# Substitutions in an antibody Fv designed against a clostridial ArsR protein

The target was the regulatory protein ArsR from Clostridia: MGNDIFALQAGILKALGHPTRIRIVEQLRGGERCVCEIMADIGLEQSNTSQHLAVLKRAGVLGSRKDGMRVMYWVRRPEVFGMMDILREMLTRQAREQLRLLGRE

The starting Fv, numbered sequentially along each chain, was: VH: EVQLVESGGGLVQPGGSLRLSCAASGFTSNENYAHWVRQAPGKGLEWVASIFVGSGWTSYADSVKGRFTISADTSKNTAYLQMNSLRAEDTAVYYCARTPDPNDPSYLAKYAMVYWGQGTLVTVSS VL: DIQMTQSPSSLSASVGDRVTITCRASQSIYHGLAWYQQKPGKAPKLLIYSASRLQSGVPSRFSGSRSGTDFTLTISSLQPEDFATYYCQQYSYGPYTFGQGTKVEIK

Computed backbone of the complex, before any changes:
Amino acid sequence: MGNDIFALQAGILKALGHPTRIRIVEQLRGGERCVCEIMADIGLEQSNTSQHLAVLKRAGVLGSRKDGMRVMYWVRRPEVFGMMDILREMLTRQAREQLRLLGRE
Amino acid sequence: EVQLVESGGGLVQPGGSLRLSCAASGFTSNENYAHWVRQAPGKGLEWVASIFVGSGWTSYADSVKGRFTISADTSKNTAYLQMNSLRAEDTAVYYCARTPDPNDPSYLAKYAMVYWGQGTLVTVSS
Amino acid sequence: DIQMTQSPSSLSASVGDRVTITCRASQSIYHGLAWYQQKPGKAPKLLIYSASRLQSGVPSRFSGSRSGTDFTLTISSLQPEDFATYYCQQYSYGPYTFGQGTKVEIK
Repeated sequence: MGNDIFALQAGILKALGHPTRIRIVEQLRGGERCVCEIMADIGLEQSNTSQHLAVLKRAGVLGSRKDGMRVMYWVRRPEVFGMMDILREMLTRQAREQLRLLGRE
Repeated sequence: EVQLVESGGGLVQPGGSLRLSCAASGFTSNENYAHWVRQAPGKGLEWVASIFVGSGWTSYADSVKGRFTISADTSKNTAYLQMNSLRAEDTAVYYCARTPDPNDPSYLAKYAMVYWGQGTLVTVSS
Repeated sequence: DIQMTQSPSSLSASVGDRVTITCRASQSIYHGLAWYQQKPGKAPKLLIYSASRLQSGVPSRFSGSRSGTDFTLTISSLQPEDFATYYCQQYSYGPYTFGQGTKVEIK
């Protein structure tokens, strides 16, 4: 019973449930990037960035490989991009309805 | 070696239907995208639809939503585009394109359209 | 939808020239941009992925760069076989839009 589907689903959702980790995933839509490129775009220290990457990798959201002295990361499960797209659409609809109710269109 | 062969194009009247096929060989997993990209005569490239073969997750251009359906049959390594309620502006060469799978030496390109078929012509006219 | 504004629409150049083609995204797409080459009657061919990564088998005279939402394809020394139409395409967010294309012609 170590393969409870609800626990597996929760593991992925917990890994994605942080603004920094969502930003990391979004940066990877174009393919793999190294830690240094990810750090530069988020503006965090290397140790903090590496902790977030480890959470995402352990949850199976990211893959990694060595490329010389660099570690490259990418999204292993492109369905994660689809999840982010659905959330973005949902939030956009909510914002439009708010503006319509306030008379701003 | 990855090869893509489109089929099913032809002449059809407005309001008609066609089903395009893209037979693929050389893939070793379902962890990649299939795309349809069209090009009207003398015009640029237009993305039409995508499916992630492994999960069946789909997306469509606004111009074809509700009329076109992309699907894949993993047992036949074939992607399909069902085109209904065809219009004159759907006239184009339709290309099948695929992203590499994880076992492909080209997997560094992950989400880009590395593999292309030669296209199949769809003409919609009365 | 993300618009990809490609410029110029056409250009004339001589063999050996440095050619630069640009593409602007209407919003951030990070590095999810590819460049394709298409010759008449042929399917497109991938040149550059992830904004700046050279596809296997593509000559090193091709390069790509990104500055924010501005993307550039450069051919450092144009060859006879490079006369073609070039397209940028974003693949970060659906719909995965193409630019209008740039036709590169012999002078």

All structures and binding effects described here came from computational prediction rather than measurement.

Mutant 1. Light p.His31Tyr reduced predicted binding relative to the starting design, the first parent. The histidine, in CDR-L1, had rested against target Arg33. Tyrosine kept that contact and added a hydrogen bond to target Asp41, so the contacts did not explain the decline. An extra hydrogen bond was no guarantee of a better design, and the parent was kept.

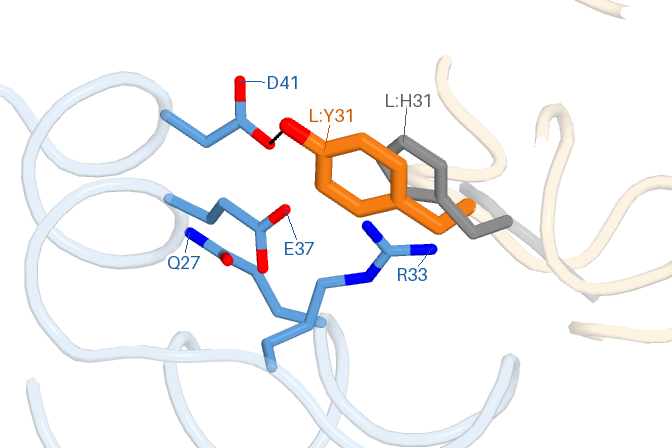
Light p.His31Tyr, with the old side chain in gray, the new one in orange, and target Gln27, Arg33, Glu37 and Asp41 in blue. These views use one predicted model apiece and draw its polar contacts as dashes; some don't hold up in repeat predictions, and the text doesn't count them.

Mutant 2. With light p.Tyr93Arg, the modelled interaction became much weaker. This CDR-L3 tyrosine had hydrogen-bonded to target Glu26 and lain against target Arg29 and Arg88. The mutant could not be placed reliably on the target, so its contacts were unknown. Putting a positive charge beside two arginines, while removing an aromatic ring, was a plausible cause. The tyrosine stayed.

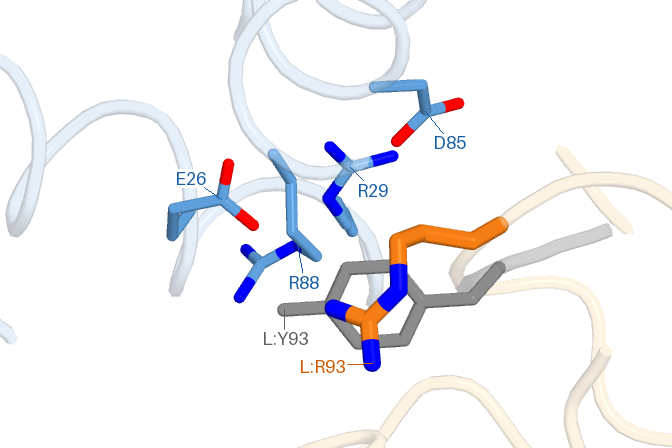
Light p.Tyr93Arg with target Glu26, Arg29, Asp85 and Arg88.

Mutant 3. Light p.Arg53Phe, in CDR-L2, was expected to reduce affinity sharply and was discarded. The arginine had sat near target Arg70, an apparently repulsive pairing, yet its replacement gave no dependable model of the complex. That pairing could not account for the loss, although a hydrophobic ring may have suited this highly charged surface poorly.

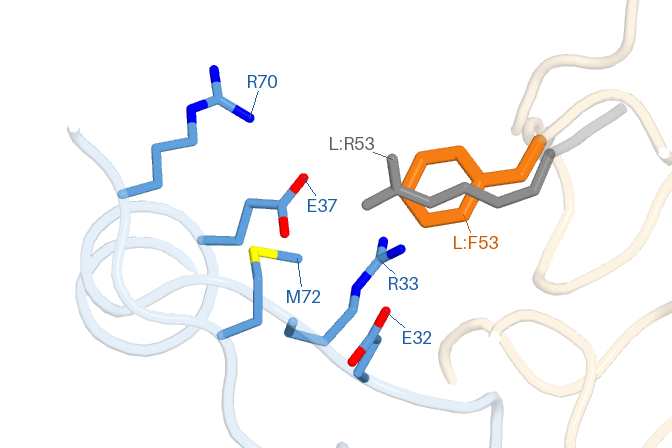
Light p.Arg53Phe with target Glu32, Arg33, Glu37, Arg70 and Met72.

Mutant 4. Heavy p.Tyr33Phe improved predicted binding. Both rings at this CDR-H1 position leaned on target Pro78, a nonpolar contact that needed no hydroxyl. Meanwhile heavy Trp57 left target Ile86 and gained contacts with target Pro78, Glu79 and Phe81. Removing the hydroxyl may have let the aromatic side chains settle more closely around the proline. This mutant became the parent.

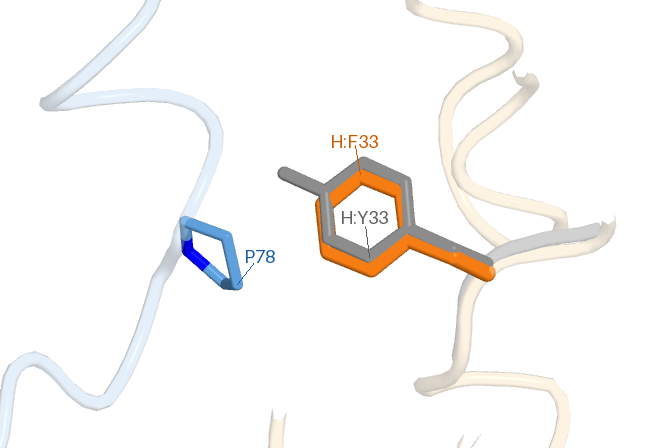
Heavy p.Tyr33Phe beside target Pro78.

Mutant 5. The modelled interaction grew stronger with heavy p.Pro102Val. The proline, in CDR-H3, had made no lasting contact with the target. Valine touched target Pro78 and hydrogen-bonded through its backbone to target Trp74. Its neighbor, heavy Asn103, came against target Arg76 and formed hydrogen bonds to that residue's backbone and to target Trp74, although heavy Lys110 lost its salt bridge to target Glu32. Releasing proline's backbone constraint probably let the loop fit the surface better. The substitution was carried forward.

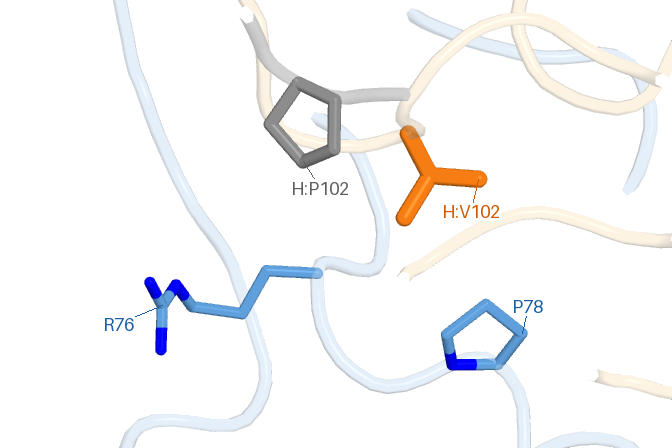
Heavy p.Pro102Val near target Arg76 and Pro78, with the old binder superimposed on the new pose.

Mutant 6. Heavy p.Tyr107Gln, heavy p.Leu108Tyr and light p.Tyr30Lys were together expected to enhance affinity. Heavy position 107, in CDR-H3, had no persistent target contact before or after. Heavy Leu108 had only grazed target Glu32 and Arg65, whereas tyrosine lay against Arg65. In CDR-L1, light Lys30 kept the former tyrosine's contacts with target Glu26 and Gln27, and its charge may have suited the glutamate. No single substitution could be credited, and all three entered the new parent.

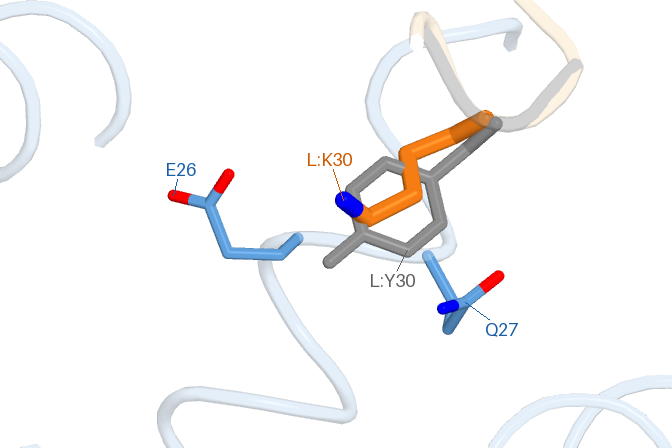
Light p.Tyr30Lys beside target Glu26 and Gln27.

Mutant 7. Heavy p.Tyr108Gly left predicted binding essentially unchanged. The ring's contact with target Arg65 disappeared, and glycine merely brushed target Glu32. That a whole side chain could be removed so cheaply suggested that it contributed little to the interface. The parent was retained.

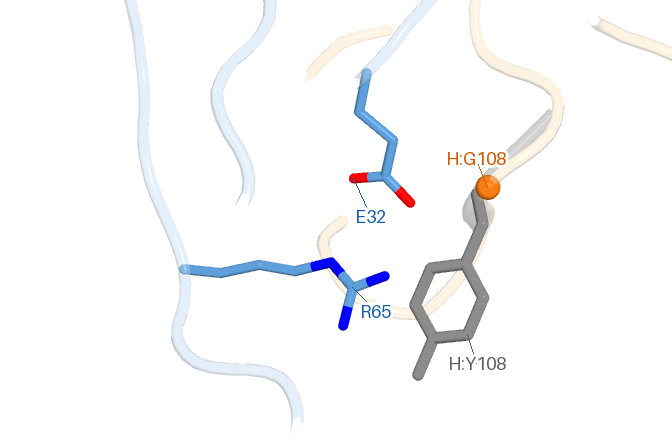
Heavy p.Tyr108Gly with target Glu32 and Arg65.

Mutant 8. The combination of heavy p.Phe33His, light p.Ser50Tyr and light p.Tyr91Gly was far inferior by the computed score. Light Ser50 in CDR-L2 and light Tyr91 in CDR-L3 had each hydrogen-bonded to the backbone of target Gly30, and both bonds vanished. Light Tyr50 spread across target Gly30 through Arg33 and hydrogen-bonded to the arginine, but light Gly91 made no sustained contact. Heavy His33 still met target Pro78, while heavy Trp57 gave up target Pro78, Glu79 and Phe81 and returned to target Ile86. Changes on either chain could have been responsible, and none was kept.

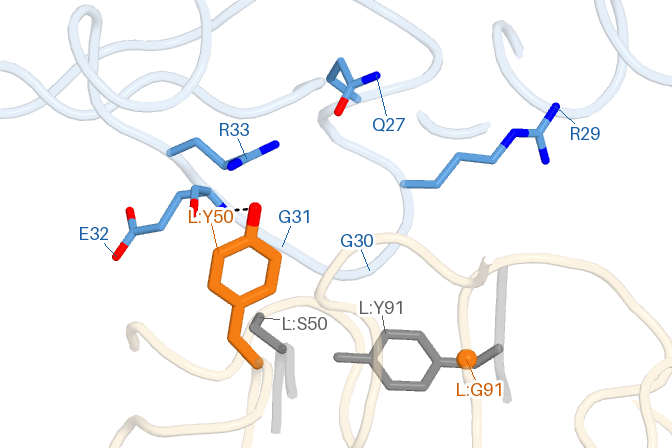
Light p.Ser50Tyr and p.Tyr91Gly with target Gln27 and Arg29 through Arg33.

Mutant 9. Light p.His31Tyr, now made in the current parent, had little effect on predicted affinity. Here the histidine already touched and hydrogen-bonded to target Arg33. Tyrosine did the same and also reached target Asp41, forming another hydrogen bond. As in mutant 1, that bond brought no advantage, perhaps because it only replaced bonds to water. Histidine remained.

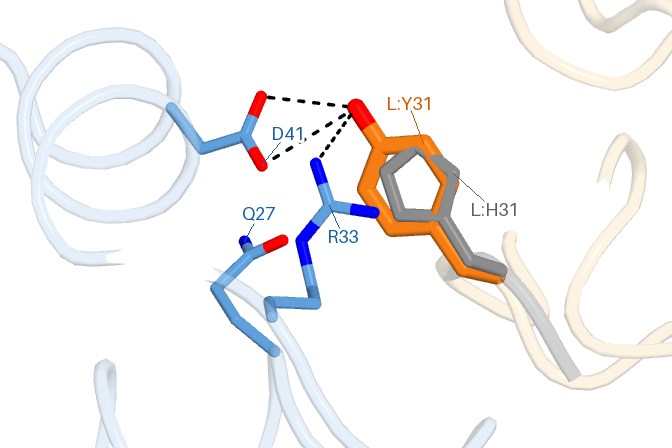
Light p.His31Tyr with target Gln27, Arg33 and Asp41.

Mutant 10. Heavy p.Asn103Asp was expected neither to help nor to hurt. The asparagine's hydrogen bonds to target Trp74 and the backbone of target Arg76 gave way to salt bridges with target Arg76 and Arg77. Aspartate complemented the basic patch but lacked the amide's hydrogen-bond donor, and the exchange appeared roughly even. The parent kept its asparagine.

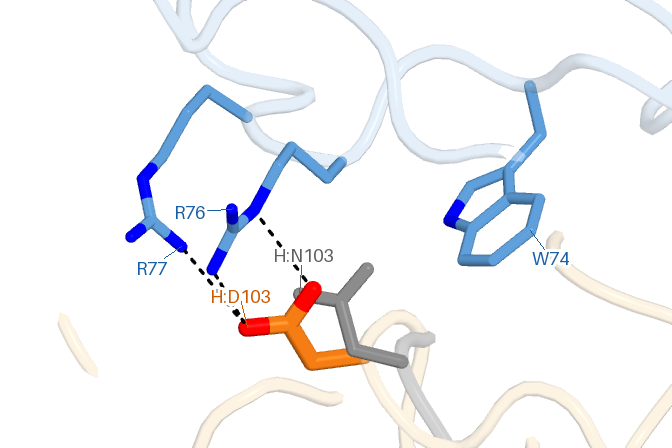
Heavy p.Asn103Asp with target Trp74, Arg76 and Arg77.

Mutant 11. Heavy p.Tyr108Asp, light p.Gly32Glu and light p.Ser92Arg together greatly reduced predicted binding. Heavy Asp108 replaced the ring's contact with target Arg65 with a salt bridge, but lay near the like charge of target Glu32. Light Gly32 had scarcely met target Gly30, whereas the glutamate pressed against target Arg29 and Gly30, hydrogen-bonded to the latter's backbone and paired with target Arg33. Light Arg92 kept serine's backbone hydrogen bond to target Arg29 and formed a salt bridge with target Glu26, but brought its charge close to that same arginine. Light Lys30 lost contact with target Glu26 and Gln27. Crowding and repulsion may have outweighed the new salt bridges, and the set was dropped.

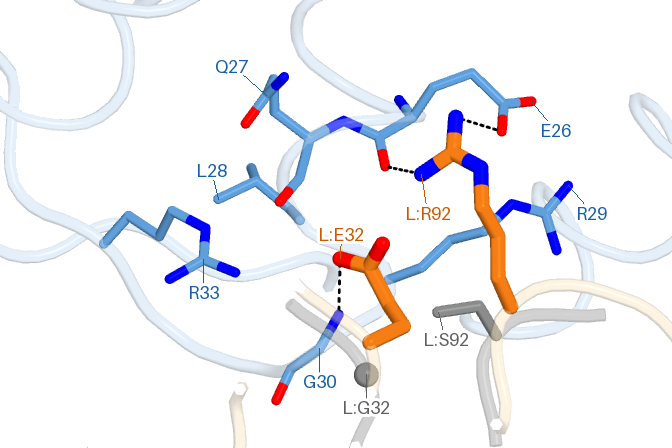
Light p.Ser92Arg and p.Gly32Glu with target Glu26 through Gly30 and Arg33.

Mutant 12. After light p.Ser50His, the modelled interaction was about as strong as before. Serine's hydrogen bond to the backbone of target Gly30 was lost, but histidine lay along target Gly30, Gly31 and Arg33, and light Arg53 gained a hydrogen bond to the backbone of target Glu32. These additions may have offset the loss. The parent was unchanged.

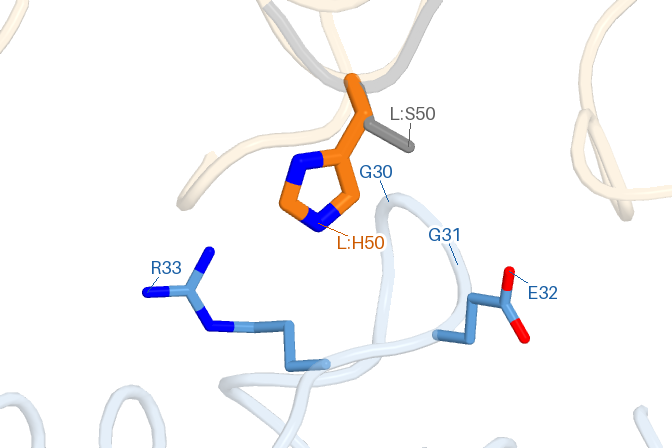
Light p.Ser50His with target Gly30, Gly31, Glu32 and Arg33.

Mutant 13. Heavy p.Tyr108Pro was comparable to the parent by the computed score and was not adopted. Unlike the tyrosine, which had rested on target Arg65, proline only skimmed that residue and target Glu32, while heavy Pro105 came into contact with the arginine. Since both flexible glycine and rigid proline were tolerated, this position seemed to demand little.

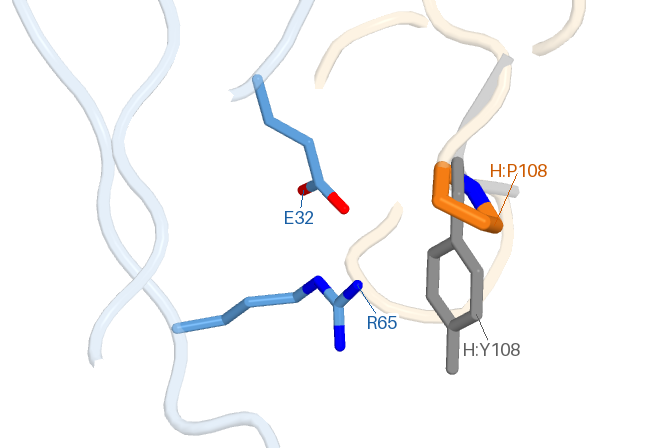
Heavy p.Tyr108Pro with target Glu32 and Arg65.

Mutant 14. Light p.Gly32Gln was expected to hurt binding severely. Where this CDR-L1 glycine had only just reached target Gly30, glutamine lay against target Arg29 and Gly30 and hydrogen-bonded to the backbones of target Glu26 and Gln27. Some contacts formed elsewhere, but light Lys30 lost target Glu26 and Gln27, and light Ser92 no longer nestled against target Arg29. The added bulk probably displaced its neighbors, as glutamate may have done in mutant 11. Glycine was kept.

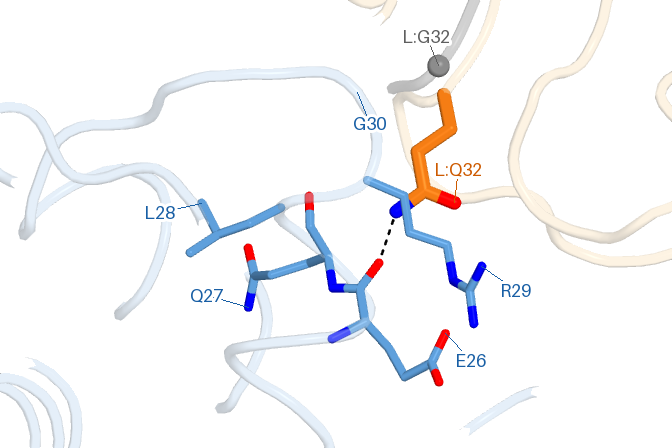
Light p.Gly32Gln with target Glu26 through Gly30.

Mutant 15. With heavy p.Tyr111Glu, light p.Ser92Glu and light p.Tyr93Asn, predicted binding fell steeply. In the parent, all three positions had touched target Arg29. Heavy Tyr111, in CDR-H3, had also contacted target Gly31 and Phe81 and hydrogen-bonded to the backbone of target Val75, while light Tyr93 had hydrogen-bonded to target Glu26. No trustworthy arrangement of the mutant complex emerged. The loss of two aromatic rings was a plausible cause, but the substitutions' effects could not be separated. The parent stood.

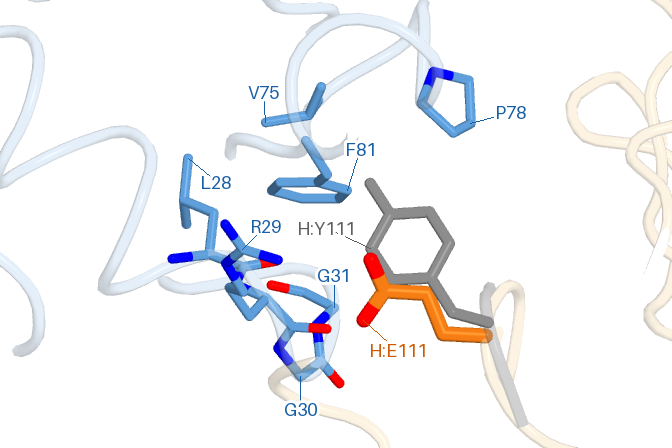
Heavy p.Tyr111Glu, superimposed on the earlier design's pose, with target residues including Arg29, Gly31, Val75 and Phe81.

The best design was therefore mutant 6, which carried heavy p.Tyr33Phe, p.Pro102Val, p.Tyr107Gln and p.Leu108Tyr, together with light p.Tyr30Lys. Its interface was modelled with confidence, and its predicted binding was far better than that of the starting Fv.

Its sequence was: VH: EVQLVESGGGLVQPGGSLRLSCAASGFTSNENFAHWVRQAPGKGLEWVASIFVGSGWTSYADSVKGRFTISADTSKNTAYLQMNSLRAEDTAVYYCARTPDVNDPSQYAKYAMVYWGQGTLVTVSS VL: DIQMTQSPSSLSASVGDRVTITCRASQSIKHGLAWYQQKPGKAPKLLIYSASRLQSGVPSRFSGSRSGTDFTLTISSLQPEDFATYYCQQYSYGPYTFGQGTKVEIK

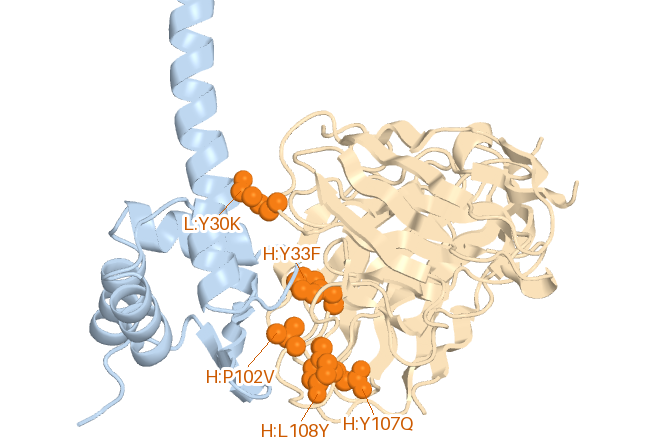
The final complex, with the target in pale blue, the binder in pale orange and the side chains that differ from the start as orange spheres.

Against this target, the predictions favored aromatic side chains around target Pro78, supplied by heavy Phe33, Phe52 and Trp57, with phenylalanine preferred to tyrosine at position 33. Beside target Trp74 and Arg76, they favored valine over proline at heavy position 102 and accepted asparagine or aspartate at 103. The target loop from Arg29 to Gly31 was held by heavy Tyr111 and light Tyr91, Ser92 and Tyr93, which combined close packing with hydrogen bonds, although only light Tyr93 was substituted alone. The predictions also favored leaving room at light Gly32 and keeping light Arg53, which formed a salt bridge with target Glu37 in the final model.

Heavy position 108 tolerated glycine or proline, and light position 50 tolerated histidine, without predicted gain. The single changes the models most disfavored, all in the light chain, were the bulk of glutamine at position 32, phenylalanine at 53 and arginine at 93. Added hydrogen bonds and salt bridges did not by themselves improve predicted binding, particularly when they came at the expense of existing contacts.